User: The target is a YlxR domain-containing protein from the Terrabacteria group.

Target sequence: MKKVPLRMCVVTRNREEKRNLLRIVKTPTGEIQVDTTGKLNGKGAYITKSKEVLEIAKKNKALDRALELEIPESIYEEIEKYI

Starting antibody Fv, numbered sequentially along its heavy (H:) and light (L:) chains: VH: QVQLPESGPRLVKPSETLSLTCSVSGESISNSKFHWTWIRQHPGKGLEWIGNINYRRSLNYSPSLKTRLTISIDTSKNQFYLRLNSATAADTAVYYCARSRSATLSPGIILHRMDVWGQGTTVTVSS VL: DIVMTQSPLSLPVTPGEPASISCRSSQSVELRNIISVVDWYLQKPGQSPQLLIYLAFIQNSGVPDRFSGSGSGTYFTLKISRVEAEDVGVYYCMQTLQDPPTFGQGTKVEIK

A model of the two together, with the target as the first chain:
Amino acid sequence: MKKVPLRMCVVTRNREEKRNLLRIVKTPTGEIQVDTTGKLNGKGAYITKSKEVLEIAKKNKALDRALELEIPESIYEEIEKYI
Amino acid sequence: QVQLPESGPRLVKPSETLSLTCSVSGESISNSKFHWTWIRQHPGKGLEWIGNINYRRSLNYSPSLKTRLTISIDTSKNQFYLRLNSATAADTAVYYCARSRSATLSPGIILHRMDVWGQGTTVTVSS
Amino acid sequence: DIVMTQSPLSLPVTPGEPASISCRSSQSVELRNIISVVDWYLQKPGQSPQLLIYLAFIQNSGVPDRFSGSGSGTYFTLKISRVEAEDVGVYYCMQTLQDPPTFGQGTKVEIK
């Protein structure tokens, strides 16, 4: 059985199995997308799929720092669909 | 709708055992997301956490009460219990049971919040 | 034990005006320097406590937007942007980072 790779949640700084995380990508054109496939090109940041982590991310701007741009509210709304 | 009524004797004599039951309805006490919690409120004073238990009987006790305190659970009856030996007048309080919802933010670290409370029951320790 | 100290202990308010309650911990209640493990409860007259705010700033489901929480380290604040008559009662802060969990002594909010 293949072991799932670990990634770090940018909010908690914990390393977790990728399946418990949601990838948020800054594409080469500078767009922010939620990446459920793991295949989108660009700079990725991971967050734990939880309400608490999402609310902390909004408050402390963890995704904005990780991706080096302002995260649109529409992206946070899209993330909520997967939690 | 989850409800947590407390029950038991309302008058306890000094040196005897204070015993209460929390009956959980609308939710399984065996749900691994929760700890089942006792809290009390002394007359004219604030709140004091007593302890909790989960369905696997993992226990946490207030250090100040630990030597007199037993918390237990009966998953078949969907109930959990408080037993406090050697009661004194200082144990007179309103006793609440509460559900502590867990969130795991980090390995080995579980955050708790008490999102459902019983209505409370007054226990008087008096001769 | 972590001591939680609230101020003020009594807070007379005028409906429609803002109110603020502070809570100070005797030592840091931050998990990994990221998350403040402080919750706020309201006990309305004759009722059991109800959860308002958790993790210092997250509103519990069904809590009106006029309630907000803030703070970090050892100092935390609950704010009511416009007080309503139904907001009277005793407000408690609580830390659950270290055992035993501990409450503040309470702040009684009442209409002037």

Reply: All structures and binding changes here are computational predictions rather than measurements.

User: What does L:I34W + L:Q59E do?

Reply: Predicted affinity falls. L:Ile34 in CDR-L1 rests against target Thr12, while L:Gln59 in CDR-L2 makes no lasting contact. The mutant has no reliable pose, so neither mutation can be singled out.

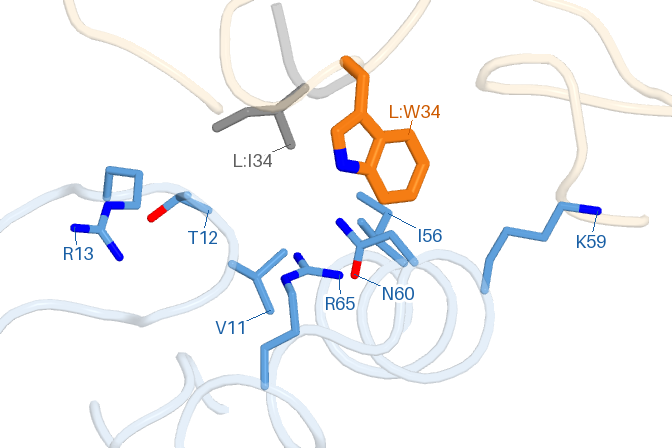
L:I34W overlaid on the earlier pose near target Thr12 and Ile56, with the old side chain gray, the new one orange and target residues blue. In every panel, a dashed line is a polar contact in that particular model; the text goes by what most predictions agree on, which may be fewer bonds.

User: And L:I34K alone?

Reply: It is predicted to impair binding, and the binding mode becomes uncertain. A charged lysine probably cannot replace the nonpolar contact that isoleucine makes with target Thr12.

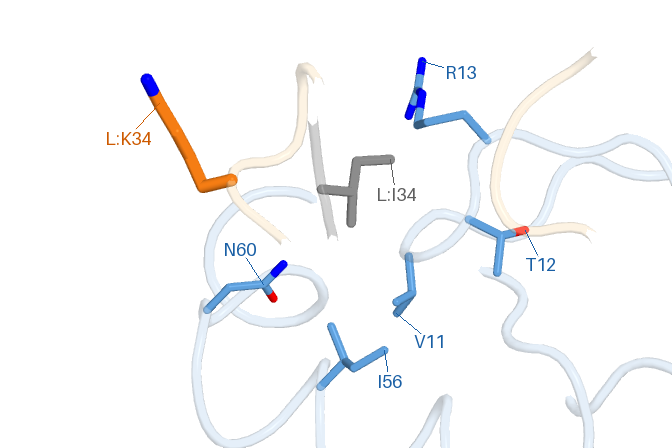
L:I34K near target Thr12, Arg13 and Ile56.

User: What about L:I35V, next door?

Reply: That is a predicted gain, and it becomes the current lead. Valine keeps the old contact with target Ile56, and L:Ile34 now reaches Ile56 too. Removing one carbon may let CDR-L1 settle closer to the target helix.

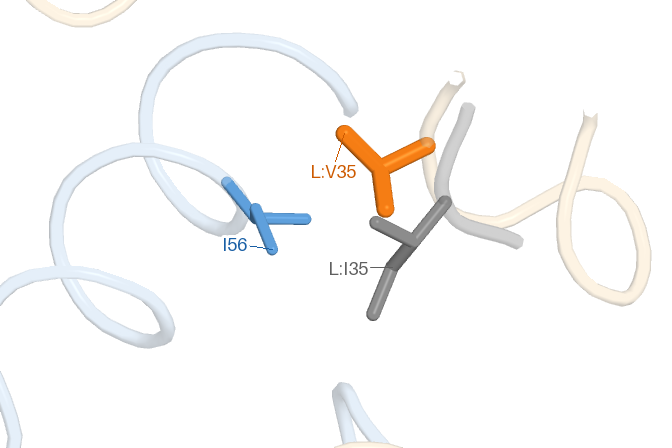
L:I35V beside target Ile56.

User: How does H:L105E + L:L55Y fare?

Reply: Predicted affinity falls sharply, with no trustworthy pose. In the current lead, H:Leu105 of CDR-H3 lies against target Glu52 and Ile56 and forms a backbone hydrogen bond to Asn14. L:Leu55 of CDR-L2 also contacts Glu52. An acid near that glutamate could be repelled, or the tyrosine could crowd it.

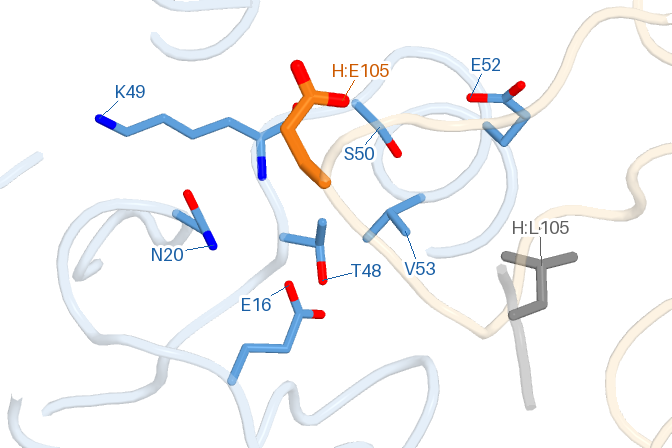
H:L105E overlaid on the earlier pose near target Glu52 and Val53.

User: What happens with H:L105T + H:S106T?

Reply: Predicted affinity is essentially unchanged, so the current lead stays. H:Thr105 only grazes target Thr12, Glu52 and Val53, and position 106 loses its faint contact with Asn14. New contacts with Glu52, a hydrogen bond from L:Tyr54 and packing from L:Ile58, may compensate.

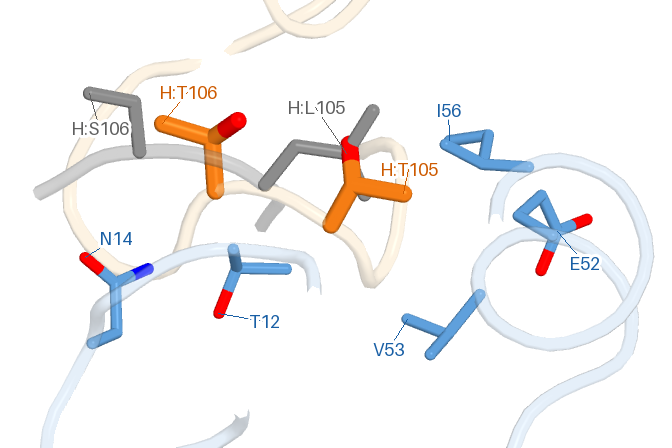
H:L105T + H:S106T with target Thr12, Asn14, Glu52 and Val53.

User: And L:V35M?

Reply: It scores below the current lead. Methionine still meets target Ile56, but L:Ile34 loses Thr12. The longer side chain may displace its neighbor, consistent with valine being preferred over isoleucine here.

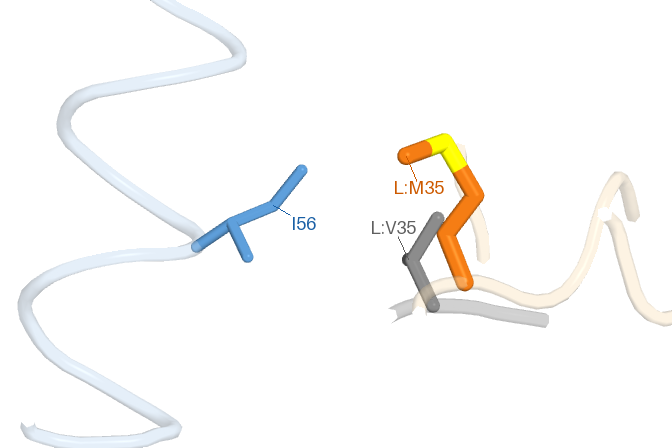
L:V35M beside target Ile56.

User: What about H:L105F?

Reply: It scores about level with the current lead and is not kept. Phenylalanine lies against target Thr12, replacing leucine's contacts with Asn14, Glu52 and Ile56, while L:Ile34 lets go of Ile56. The ring apparently finds an alternative fit with no net benefit.

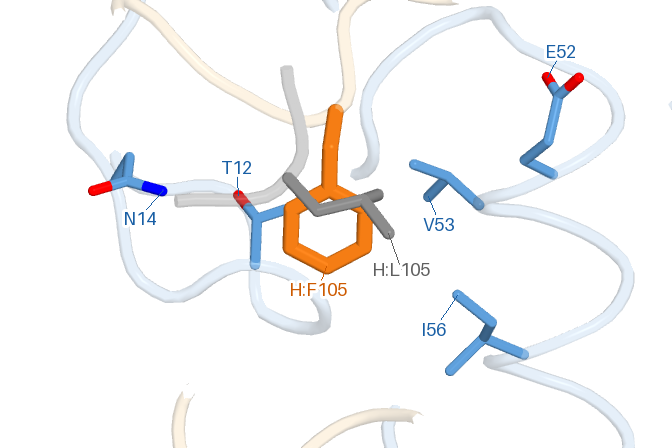
H:L105F among target Thr12, Glu52 and Ile56.

User: How about L:I34F + L:V35Y?

Reply: The pair is predicted to destabilize the complex severely, and no dependable pose emerges. Two aromatic rings replace the aliphatic side chains covering target Thr12 and Ile56. Excess bulk is a plausible cause, though their separate effects are unknown.

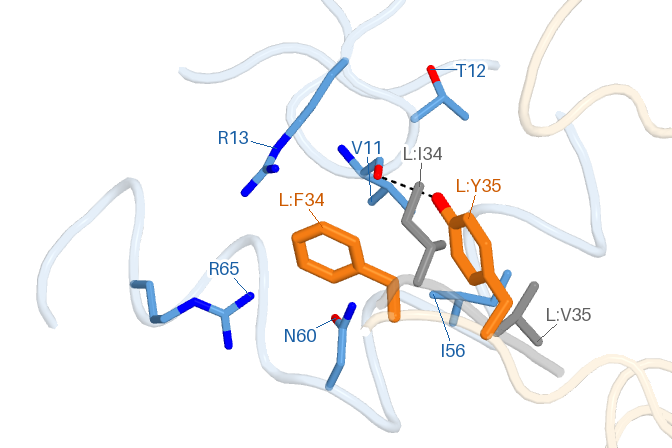
L:I34F + L:V35Y near target Thr12 and Ile56.

User: What does L:R32G + L:Y54L do?

Reply: It brings a large predicted loss and an unresolved pose. In the current lead, L:Arg32 of CDR-L1 only brushes target Asn14, and the framework residue L:Tyr54 skims Lys51 and Glu52. Such light contacts don't explain the size of the loss.

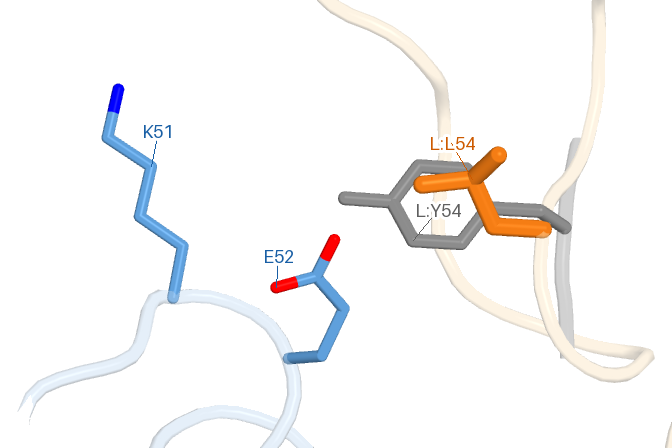
L:Y54L near target Lys51 and Glu52.

User: And H:T104I + H:R113Y, both in CDR-H3?

Reply: Predicted affinity rises, making this the current lead. Position 104, previously without a lasting contact, forms a backbone hydrogen bond to target Ser50. Position 113 trades its salt bridge with Glu52 for a marginal touch, and L:Tyr54 now hydrogen-bonds to that glutamate. H:Leu105 gains a backbone bond to Thr48 and packing against Val53, while H:Pro107 leaves Asn14. The loop seems to reseat in a way that outweighs the lost salt bridge, but neither mutation can take sole credit.

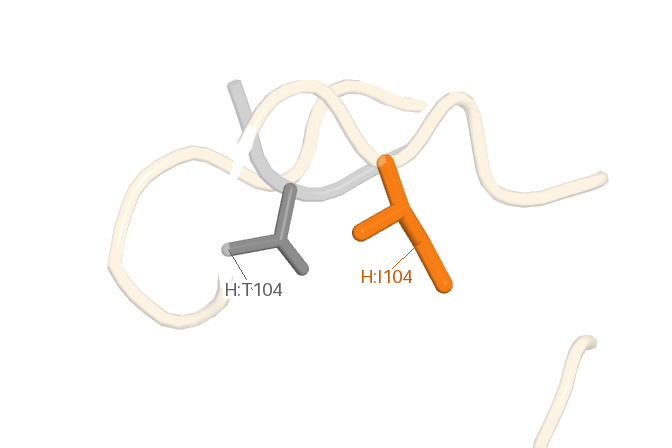
H:T104I with the old binder overlaid on the new pose, and no target residue close enough to draw.

User: What happens with L:Y54N?

Reply: Predicted affinity drops steeply. Tyrosine both hydrogen-bonds to target Glu52 and lies against it, whereas the shorter asparagine hardly reaches it. H:Leu105 also loses Glu52 and Ile56. The ring may therefore support neighboring contacts, which would also fit the loss in the mutant containing L:Y54L.

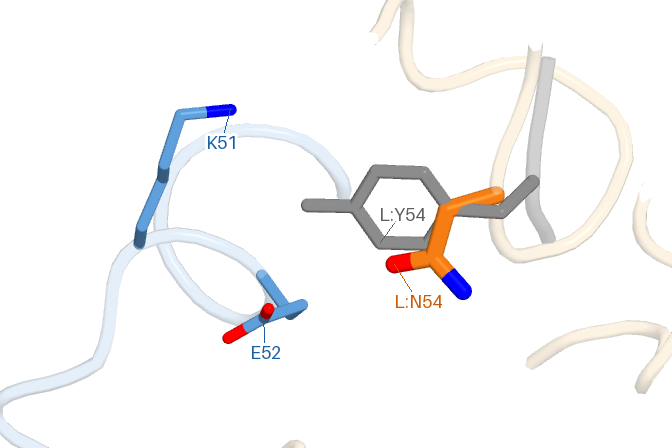
L:Y54N near target Lys51 and Glu52.

User: How does H:R57G + H:P107A compare?

Reply: It is predicted to improve binding and becomes the current lead. Position 57 in CDR-H2 has no persistent target contact before or after. At 107, proline's packing against target Glu16 gives way to a backbone hydrogen bond from alanine to the same residue. Removing proline frees a backbone NH and relaxes the loop, which could help, although a contribution from H:R57G cannot be excluded.

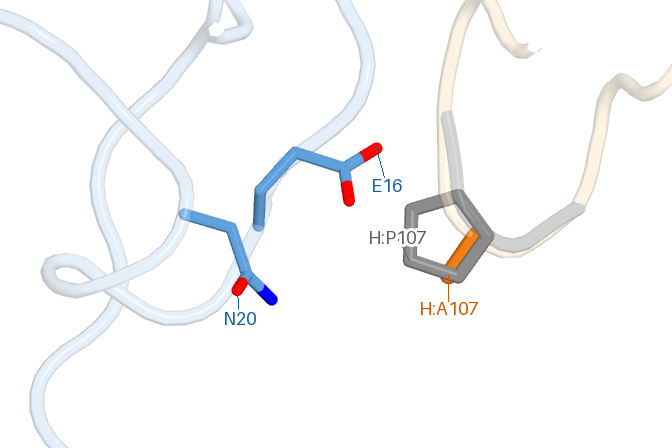
H:P107A near target Glu16 and Asn20.

User: What about H:L105I + L:L55M?

Reply: This mutant scores below the current lead. H:Ile105 keeps the backbone bond to target Thr48 but loses leucine's packing with Glu52, Val53 and Ile56, and H:Ser106 loses its hydrogen bond to Glu16. L:Met55 still contacts Glu52. Isoleucine's earlier branching may suit the reseated loop poorly, though the two mutations aren't separated.

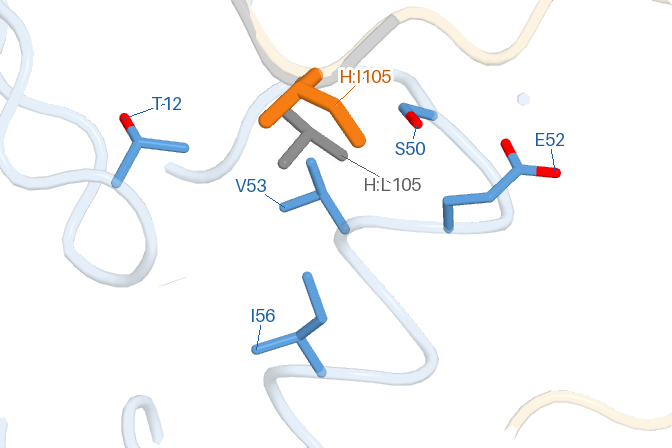
H:L105I near target Glu52, Val53 and Ile56.

User: And H:A107S?

Reply: That is a large predicted loss. Alanine's backbone bond to target Glu16 disappears, and serine holds no lasting contact. H:Ile104 loses its bond to Ser50, and H:Leu105 loses Thr48 and Val53, although L:Ile34 picks up Ile56. Serine has a backbone NH too, so that alone is insufficient. Its hydroxyl may favor a different loop shape.

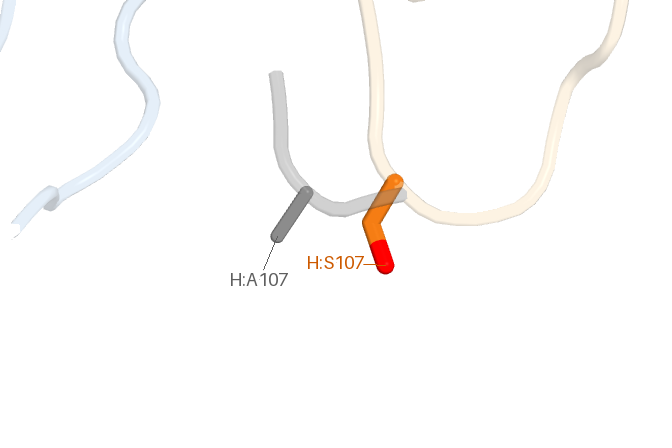
H:A107S with the old binder overlaid on the new pose, and no target residue near enough to draw.

User: What does L:F57D do?

Reply: It is predicted to impair binding greatly. This CDR-L2 phenylalanine covers target Glu55, Ile56 and Lys59, while aspartate makes only a backbone hydrogen bond to Lys59. L:Tyr54 and H:Leu105 both lose Glu52. That glutamate gains a salt bridge from H:Arg101 and a hydrogen bond from H:Tyr113, but the arginine also approaches the like-charged target Lys51. These polar contacts apparently cannot replace the ring's broad nonpolar surface.

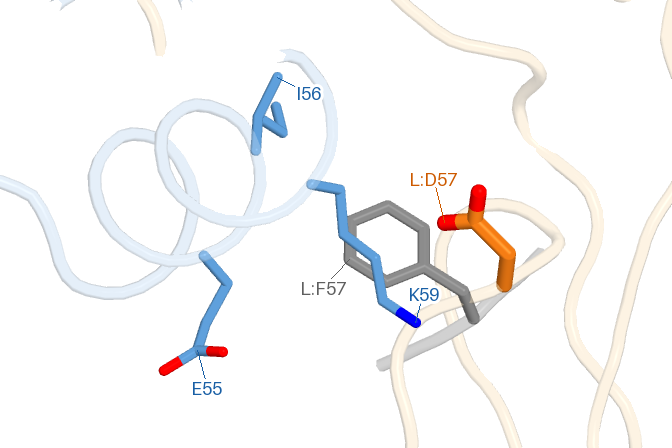
L:F57D beside target Glu55, Ile56 and Lys59.

User: Which design is best overall?

Reply: The current lead, carrying H:R57G + H:T104I + H:P107A + H:R113Y + L:I35V. It scores far above the starting antibody, and its interface is modelled with confidence.

Final sequence: VH: QVQLPESGPRLVKPSETLSLTCSVSGESISNSKFHWTWIRQHPGKGLEWIGNINYRGSLNYSPSLKTRLTISIDTSKNQFYLRLNSATAADTAVYYCARSRSAILSAGIILHYMDVWGQGTTVTVSS VL: DIVMTQSPLSLPVTPGEPASISCRSSQSVELRNIVSVVDWYLQKPGQSPQLLIYLAFIQNSGVPDRFSGSGSGTYFTLKISRVEAEDVGVYYCMQTLQDPPTFGQGTKVEIK

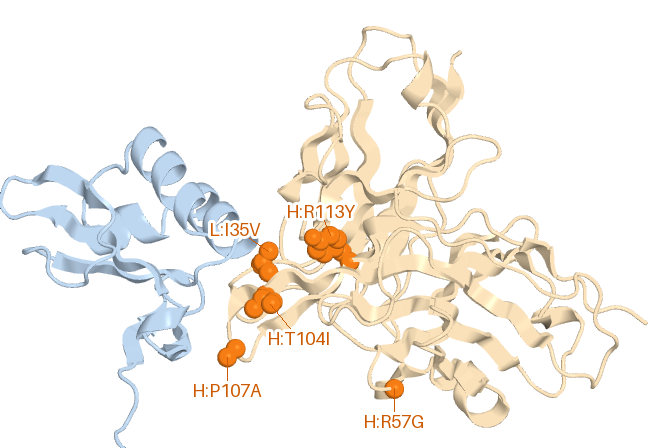
The whole final complex, with the target pale blue, the binder pale orange and side chains that differ from the start as orange spheres.

User: What does this target want from a binder?

Reply: The predictions favor nonpolar cover over the target helix from Glu52 to Lys59, despite its many charges. L:Phe57 spans Glu55, Ile56 and Lys59, and L:Tyr54 supplies a ring and a hydrogen bond at Glu52, flanked by L:Leu55, L:Ile58 and H:Ala103. A salt bridge to Glu52 appears dispensable. In CDR-L1, branched aliphatic side chains are favored, with L:Ile34 against Thr12 and the small L:Val35 against Ile56.

CDR-H3 is favored when its backbone can hydrogen-bond to the target: H:Ile104 to Ser50, H:Leu105 to Thr48 and H:Ala107 to Glu16. H:Ser106 adds bonds to Asn14 and Glu16. Leucine at H:105 covers Glu52, Val53 and Ile56 in this arrangement, though the position tolerated threonine and phenylalanine earlier.

The predictions argue against lysine at L:34, a longer side chain at L:35, serine at H:107, and short polar replacements for L:Tyr54 or L:Phe57. Aromatics at L:34 and L:35 and an acid at H:105 also look unfavorable, but that evidence comes only from paired mutations.